# An antibody Fv against the helical face of an HPt domain

The target is an HPt (histidine-containing phosphotransfer) domain protein from Bacillota. Its site is a largely helical surface that mixes hydrophobic, polar and charged side chains, with a few loop residues alongside. All structures and binding outcomes described here come from computation, and none has been measured.

Target sequence: MTMQECYKAIGGNYEAVLGRLHNEALIPRFTLKFLEDQSYLQLKQALENKNYEDAFRSAHTLKGVCQNLSFDRLYEVSNELTELLRDRTGEKPGIPEAMEKVTEVYEMTIEEIKKGLSH

Starting Fv: VH: EVQLVESGGGLVQPGGSLRLSCAASGFTQFFYIMHWVRQAPGKGLEWVAYILVYYGDTSYADSVKGRFTISADTSKNTAYLQMNSLRAEDTAVYYCARQLLVDDDGDSLGGMTYWGQGTLVTVSS VL: DIQMTQSPSSLSASVGDRVTITCRASQSVSNYVAWYQQKPGKAPKLLIYSTSSLYSGVPSRFSGSRSGTDFTLTISSLQPEDFATYYCQQWSGDTATFGQGTKVEIK

Folding the sequences together gives this model.
């Protein structure tokens, strides 16, 4: 599976990330680094602990990485959650539902990247 | 209001070492590529290395591989170039240059958009 | 290793002239070629990225194009501030490479 096919499967924009990097060979290298990214796990743990300062920071970090790598589907759900966490109170309605969407898209993204990098 | 400032250049003997610093200010992004580019006196530009800041991915020109190490300290907004086993042909002005992937406004940019003013390294006996 | 060969290495021109600088890649490269301007004693400045996209604040007299492995920078009407050295740059694989530069001098 090519990186182009991987990007399509995760709902990303391959042409956009290629335009930013100016180097096609960097795409699999940087995508591999995303498998080691801790921002999703940190976000999950922060929400479980009701630490909304760390939850906002972790969501914002995940969103920023997704924006830069053009993981558009994961970016969209991460951005929605980031906006619900921006005041760092945890009081906005819809946070659990938004986090569920982030988890679903994140897990699919990780699985597809692993498939793409295997062969 | 963005600024890159190189420091750490100077005169060094062949076989010696120097550490260059590139201090960044006015930037808000945490995820970007920092390059080192050098220019020998009267010569053209030569790319040296990059680091993907935040993830730590690096690559080097063949002429410096094994002798130079690029790194970053995100807490200080500073990138470094550790130069070991210096040779006369390493004499150059060393620039750091930042390639933004996405700016604060969400715009995508290619190429090295911000440059420091350079620091001179002279390798001579 | 991909080489970028610029031609000419230097040229003399008058204000108002059309100037064309060509950069030839030694093998096929992506469309993500950049052009930089450098004045003596100054850091380079980005002019063009992705072959033909003007960086913010770059005057419209600058343009970039491609034909096969040949990349071209054109200055449609040279101005006094355009006397400088110009570099193309590609980045494919593990390493980036610059062309050797083209010095544009006043006639």
């Amino acid at each position: 599976m090519t990186m182009q096919e991987c990007y399509k499967a995760i709902g990303g924009n391959y042409e956009a990330v290629l335009g930013r990097l100016h180097n096609e060979a960097l795409i699999p290298r940087f995508t591999l680094k995303f498998l080691e990214d801790q921002s999703y796990l940190q976000l999950k743990q922060a929400l479980e602990n009701k630490n909304y300062e760390d939850a906002f920071r972790s969501a914002h970090t995940l969103k920023g990485v997704c924006q830069n790598l053009s993981f558009d589907r994961l970016y969209e759900v991460s951005n929605e959650l980031t906006e619900l966490l921006r005041d760092r109170t945890g009081e906005k309605p819809g946070i659990p539902e938004a986090m569920e969407k982030v988890t679903e898209v994140y897990e699919m993204t990780i699985e597809e990247i692993k498939k793409g990098l295997s062969h | 209001e963005v600024q890159l400032v190189e420091s750490g250049g100077g005169l060094v003997q062949p076989g010696g070492s120097l550490r260059l610093s590139c201090a960044a200010s006015g930037f808000t992004q945490f995820f970007y590529i920092m390059h080192w580019v050098r220019q020998a006196p009267g010569k053209g530009l030569e790319w040296v290395a990059y680091i993907l800041v935040y993830y730590g991915d690096t690559s080097y020109a063949d002429s410096v591989k094994g002798r130079f190490t690029i790194s970053a300290d995100t807490s200080k907004n500073t990138a470094y170039l550790q130069m070991n086993s210096l040779r006369a042909e390493d004499t150059a002005v060393y620039y750091c240059a930042r390639q933004l992937l996405v700016d604060d406004d969400g715009d995508s940019l290619g190429g090295m958009t911000y440059w420091g003013q350079g620091t001179l390294v002279t390798v001579s006996s | 290793d991909i080489q970028m060969t610029q031609s000419p290495s230097s040229l003399s021109a008058s204000v108002g002239d059309r100037v064309t600088i060509t950069c030839r890649a030694s093998q096929s490269v992506s469309n993500y070629v950049a052009w930089y301007q450098q004045k003596p004693g100054k850091a380079p400045k980005l002019l063009i990225y992705s072959t033909s996209s003007l960086y913010s604040g770059v005057p419209s007299r600058f343009s970039g194009s491609r034909s096969g492995t040949d990349f071209t920078l054109t200055i449609s009407s040279l101005q006094p501030e355009d006397f400088a050295t110009y570099y193309c740059q590609q980045w494919s694989g593990d390493t980036a490479t610059f062309g050797q530069g083209t010095k544009v001098e006043i006639k």

Numbering is sequential along each chain, not by an antibody scheme. Binder residues are marked VH or VL, and each round modifies the baseline, the best design so far.

At the start, VH F30 and VH F31 in CDR-H1 lie along the target helix from T61 to L69. CDR-H2 covers target R29, F30 and their neighbours, CDR-H3 gathers around target R20 and N68, and VL meets the target loop at H22 and N23.

## CDR-H2 and the surface around target F30

Round 1 combines VH D57I+V102Q with VL S92Q and is predicted to bind about as well as the starting design. VH I57 trades a salt bridge with target R29 for packing against R29 and K33, still touching target F30. In CDR-H3, VH Q102 stays against target R20 but gives up the valine's contacts with Q67 and N68. Either residue at VL 92 only grazes target N23. The baseline stays.

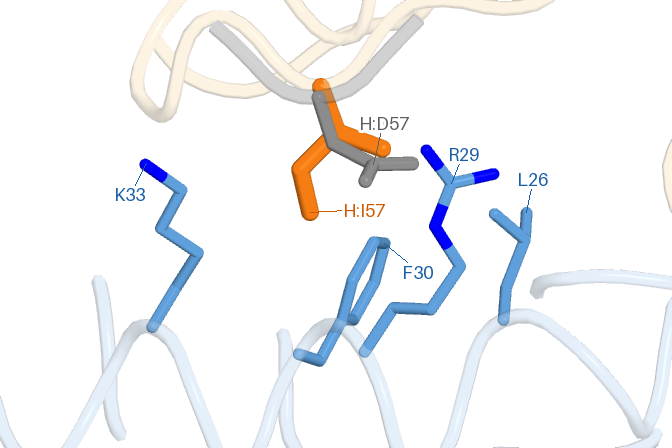
VH D57I beside target L26, R29, F30 and K33, with the old side chain gray, the new one orange and target residues blue. Each close-up shows one of several predicted models, with close polar atoms joined by dashes; the text goes by what most predictions agree on, which may be fewer bonds.

In round 2, VH Y55W is predicted to bind better. The tyrosine rests on target K33, F34 and D37 and hydrogen-bonds to D37. Tryptophan keeps all of this and also reaches target F30, V65 and L69, while VH Y54 gains a hydrogen bond to target D37. The larger ring probably covers the hydrophobic surface more fully, outweighing some lost contacts from other binder residues to target N68 and L69. VH W55 joins the baseline.

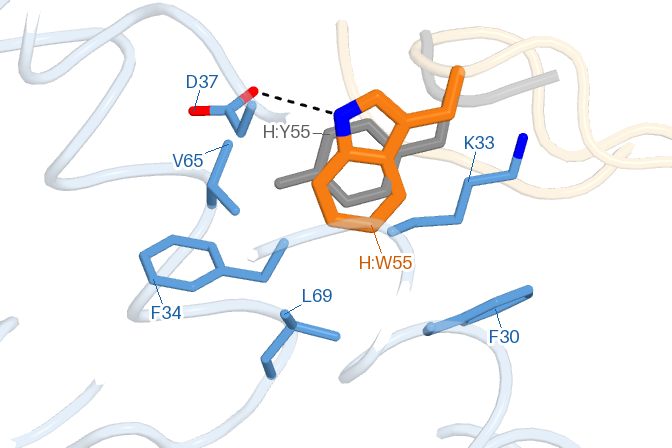
VH Y55W among target F30, K33, F34, D37, V65 and L69.

## The target's H22 loop and V65 helix

Round 3, VL V33L, leaves predicted binding essentially unchanged. Valine and leucine both sit at the fringe of target H22, so the extra carbon in CDR-L1 seems to find nothing to engage. It is not kept.

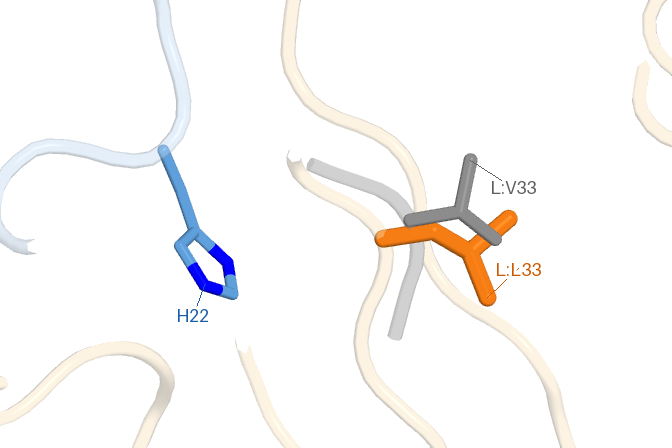
VL V33L near target H22.

With VH F31Y+L52I+S59T, round 4 is predicted to bind far worse. In the baseline, VH F31 lies on target V65 and N68, VH L52 on target F30, and VH S59 just brushes target R29. The variant cannot be placed reliably, so its contacts are unknown. An added hydroxyl or a shifted branch point might disturb hydrophobic packing, but no single substitution can be blamed. The baseline holds.

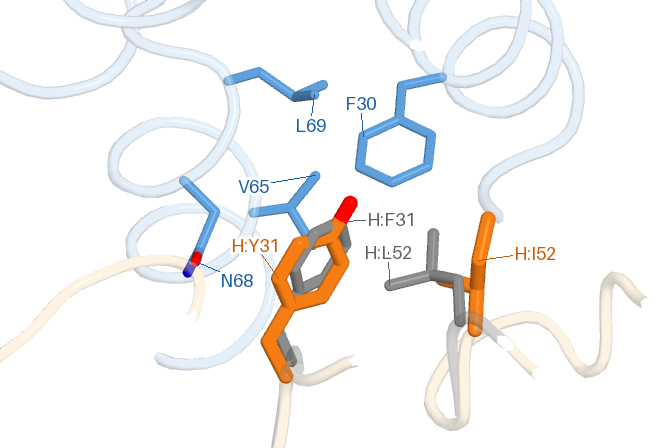
VH F31Y+L52I with target F30, V65, N68 and L69.

Round 5 makes VL S50T in CDR-L2, and predicted binding is about the same. Threonine retains a hydroxyl and reproduces serine's side-chain and backbone hydrogen bonds to target H22. Its methyl adds no evident contact, and serine remains.

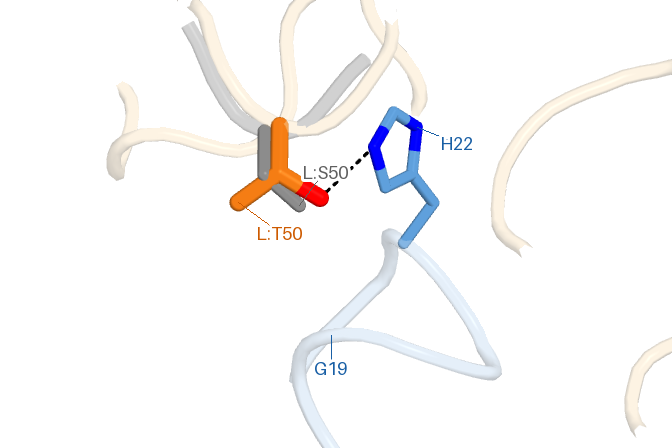
VL S50T beside target G19 and H22.

Round 6, VH F30Y+L101E with VL Y32T, is predicted to bind worse and is set aside. VH Y30 loses the phenylalanine's seat on target T61, G64 and V65. VH E101 hardly reaches target R20, where leucine had both packing and a backbone hydrogen bond, so opposite charges do not guarantee a salt bridge. The smaller VL T32 keeps target L18 and H22 but loses G19 and the hydrogen bond to E15. Any of these losses could contribute.

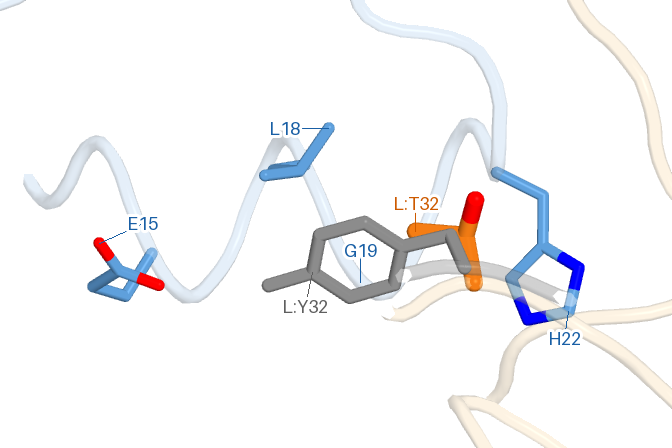
VL Y32T with target E15, L18, G19 and H22.

## The helix carrying target E15 and R20

For round 7, VH M34S+S108P with VL N31K, the prediction is better binding. VL N31 has no stable contact, whereas lysine's long, positive side chain forms a salt bridge with target E15. VH P108 still lies against target R20, without serine's hydrogen bond, and VH 34 stays off the target throughout. Nearby, VH Q99 loses its hydrogen bonds to the target backbone. The salt bridge is a plausible source of the gain, as is a CDR-H3 stiffened by proline, but neither is tested alone. All three substitutions carry forward.

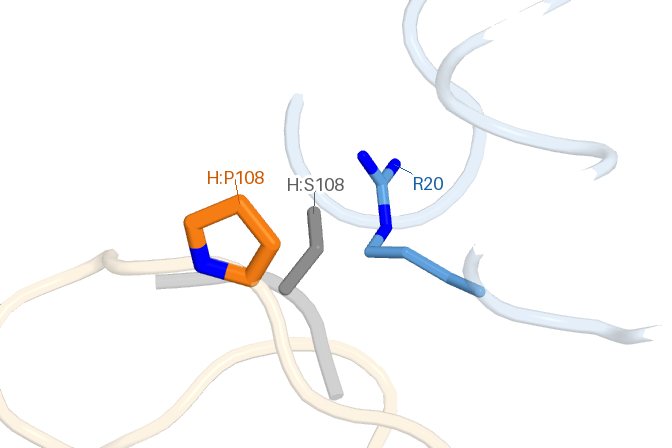
VH S108P against target R20.

## The surface from target N23 to F30, and its flanks

Round 8 brings VH L52Y with VL Y49N+G93T and is predicted to bind far worse. VH Y52 touches target L26 as well as F30, but the Fv shifts, and CDR-H1 loses contacts along the V65 helix. VL T93 lacks the glycine's backbone hydrogen bond to target N23, while framework position VL 49 loses a marginal contact with target H22. Added bulk at VH 52 or VL 93 may push the binder out of register. Nothing is retained.

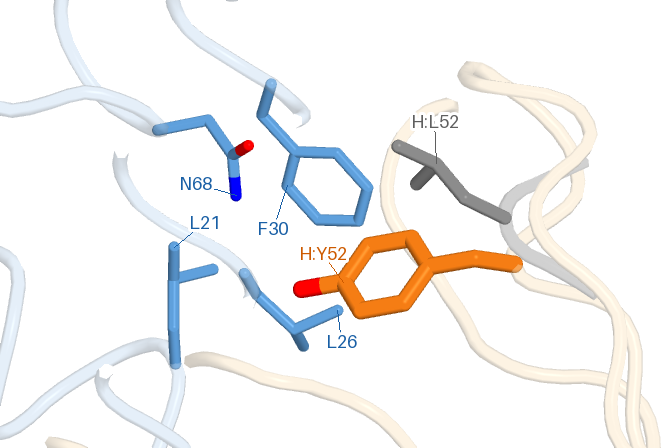
VH L52Y with target L21, L26, F30 and N68.

VH F30N+Y50L with VL G93H, in round 9, is predicted to bind much worse, leaving the baseline in place. The replaced residues supply packing on target T61, G64 and V65 (VH F30), contact with target L26 and a hydrogen bond to R29 (VH Y50), and the backbone bond to target N23 (VL G93). No dependable arrangement emerges for the variant, so which of these fails is unknown.

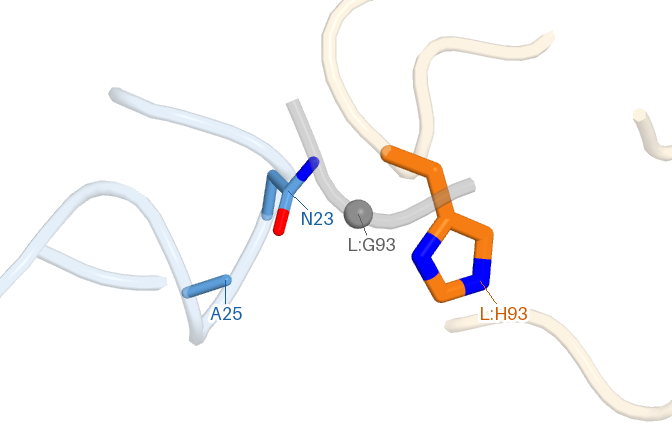
VL G93H near target N23 and A25.

Round 10 tries VH L52F+V102G with VL D94M and is predicted to bind worse. VH F52 extends from target F30 to L21 and L26, and VH G102 gains a backbone hydrogen bond to target Q67. However, the uncharged VL M94 loses the salt bridge to target R29, and the Fv shifts, pulling VH F30 off target G64 and V65. Both aromatic replacements of VH L52 accompany a shift, which suggests limited room there. The variant is dropped.

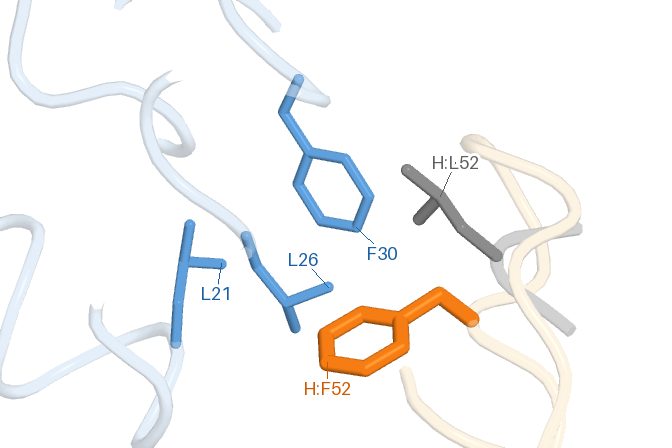
VH L52F beside target L21, L26 and F30.

In round 11, VH F31A+P108V with VL Y32T is predicted to bind far worse and is not adopted. VH A31 only skims target N68, where phenylalanine covers V65, N68 and L69. VL T32 holds target H22 but loses L18 and G19, and VH W55 comes away from target F30 and F34. Although VH V108 adds target A16 and G19 to its R20 contact, this apparently cannot offset the missing aromatic surface.

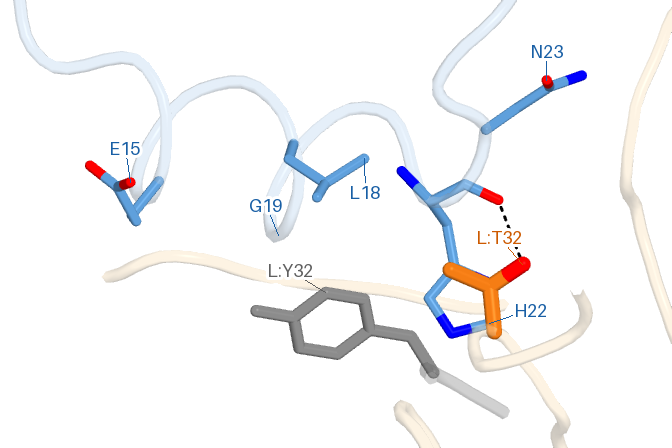
VL Y32T among target E15, L18, G19, H22 and N23.

## CDR-H3 between target R20 and N68

Round 12, VH Q29F+V102Q+D107R, is predicted to bind better and becomes the baseline. The amide of VH Q102 hydrogen-bonds to target N68, replacing valine's glancing contacts. VH R107 just reaches target R20, which the aspartate does not, and neither residue at VH 29 has a lasting contact. Around them, VH Q99 and VH G106 gain hydrogen bonds to target R20, and VH P108 reaches target A16, suggesting a better-seated loop. VH V102Q made no bond to target N68 in round 1, so its role probably depends on its surroundings.

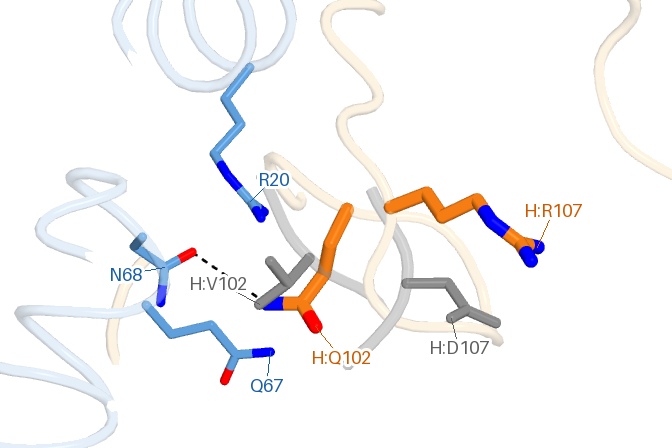
VH V102Q+D107R with target R20, Q67 and N68.

Round 13 applies VH Q102V+R107P+P108S, and predicted binding is far worse. VH V102 lies on target R20 and Q67 and bonds to N68 through its backbone. VH P107 makes no stable contact, and VH S108 gives up proline's close fit on target A16, G19 and R20. Hydrogen bonds from VH Q99, G106 and G110 to the target also vanish. Since VH V102 and VH S108 both occur in the starting design, the new proline may be distorting the loop, though it is not isolated. The baseline stands.

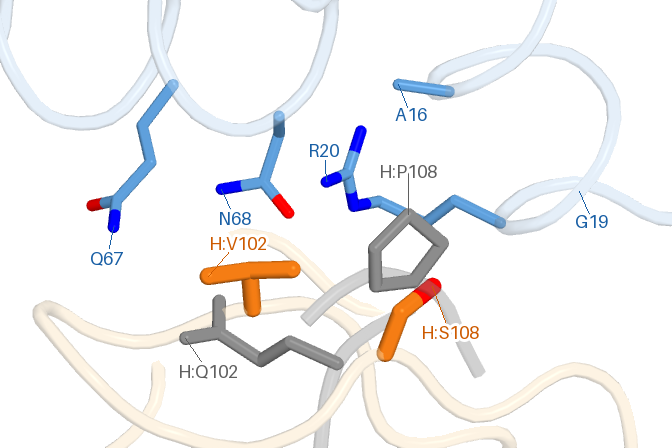
VH Q102V+P108S with target A16, G19, R20, Q67 and N68.

## Target R29 and the CDR-H1 contact

In round 14, VH Y50F with VL Y49S+D94K is predicted to bind worse. VH F50 settles on target L26, which the tyrosine now only grazes, and VL 49 remains marginal at target H22. VL K94 loses the salt bridge to target R29, and some CDR-H3 hydrogen bonds are lost or rearranged. Charge reversal near an arginine is a likely contributor, consistent with round 10. These substitutions are discarded.

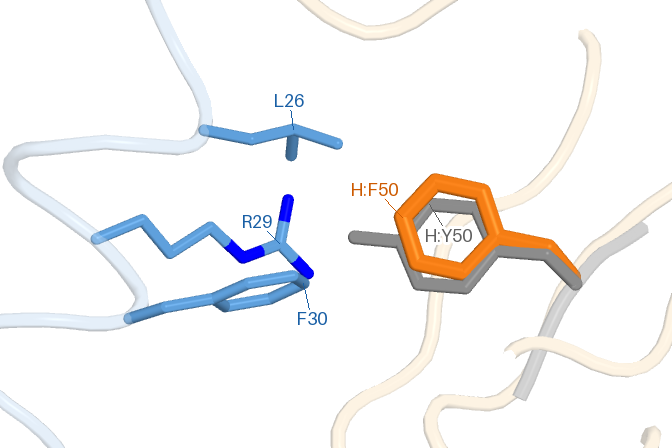
VH Y50F near target L26, R29 and F30.

Round 15, VH F30L+F31D+Y50L, is predicted to bind far worse and is not kept. It removes both CDR-H1 rings from the target's V65 helix, along with the lightly engaged VH Y50. The variant has no trustworthy placement from which to read contacts, but burying aspartate against target V65 and L69 would be expected to be costly.

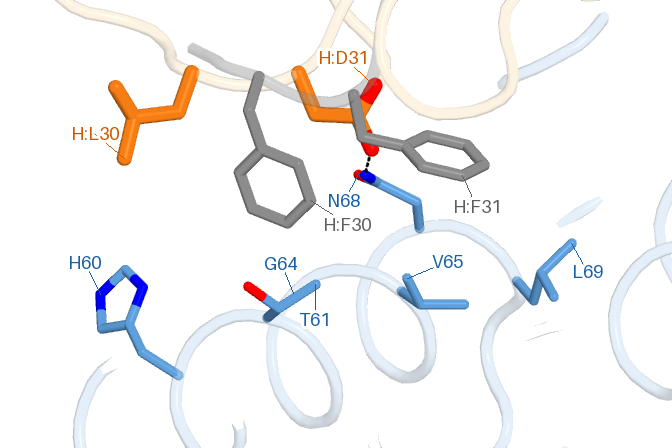
VH F30L+F31D with target H60, T61, G64, V65, N68 and L69.

## The interface as a whole

The best design is the round 12 baseline, carrying VH Q29F+M34S+Y55W+V102Q+D107R+S108P and VL N31K. It is predicted to bind far better than the start, and its interface is modelled with confidence.

Final Fv: VH: EVQLVESGGGLVQPGGSLRLSCAASGFTFFFYISHWVRQAPGKGLEWVAYILVYWGDTSYADSVKGRFTISADTSKNTAYLQMNSLRAEDTAVYYCARQLLQDDDGRPLGGMTYWGQGTLVTVSS VL: DIQMTQSPSSLSASVGDRVTITCRASQSVSKYVAWYQQKPGKAPKLLIYSTSSLYSGVPSRFSGSRSGTDFTLTISSLQPEDFATYYCQQWSGDTATFGQGTKVEIK

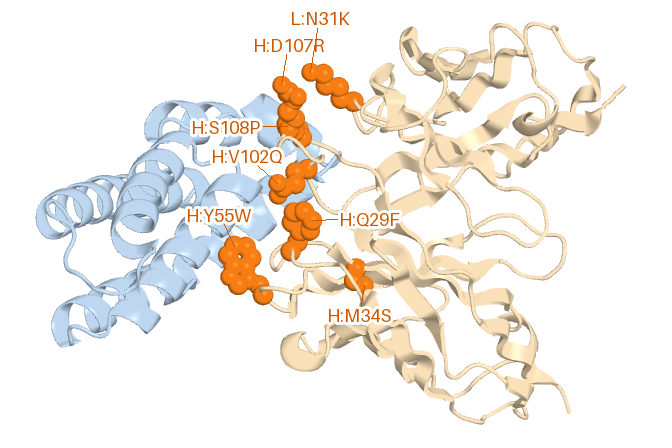
The final complex, with the target pale blue, the binder pale orange and side chains that differ from the start as orange spheres.

The predictions favor aromatic cover over target F30, V65 and L69. Tryptophan at VH 55 is the only gain traced to a single substitution. Every variant replacing VH F30, VH F31 or, over target L18 and G19, VL Y32 fares worse, though always alongside other changes.

Around this core, they favor an acid at VL 94 facing target R29, a lysine at VL 31 facing target E15, and a small hydroxyl side chain at VL 50 by target H22. In CDR-H3, the preferred combination includes VH L101 and VH P108 against target R20, with VH Q102 bonded to target N68.

On the evidence of combined substitutions, the predictions argue against aromatic bulk at VH 52, replacing glycine at VL 93, proline at VH 107, and smaller or more polar residues at VH 30 and 31. Extra local contacts appear to help only while the rest of the interface stays seated.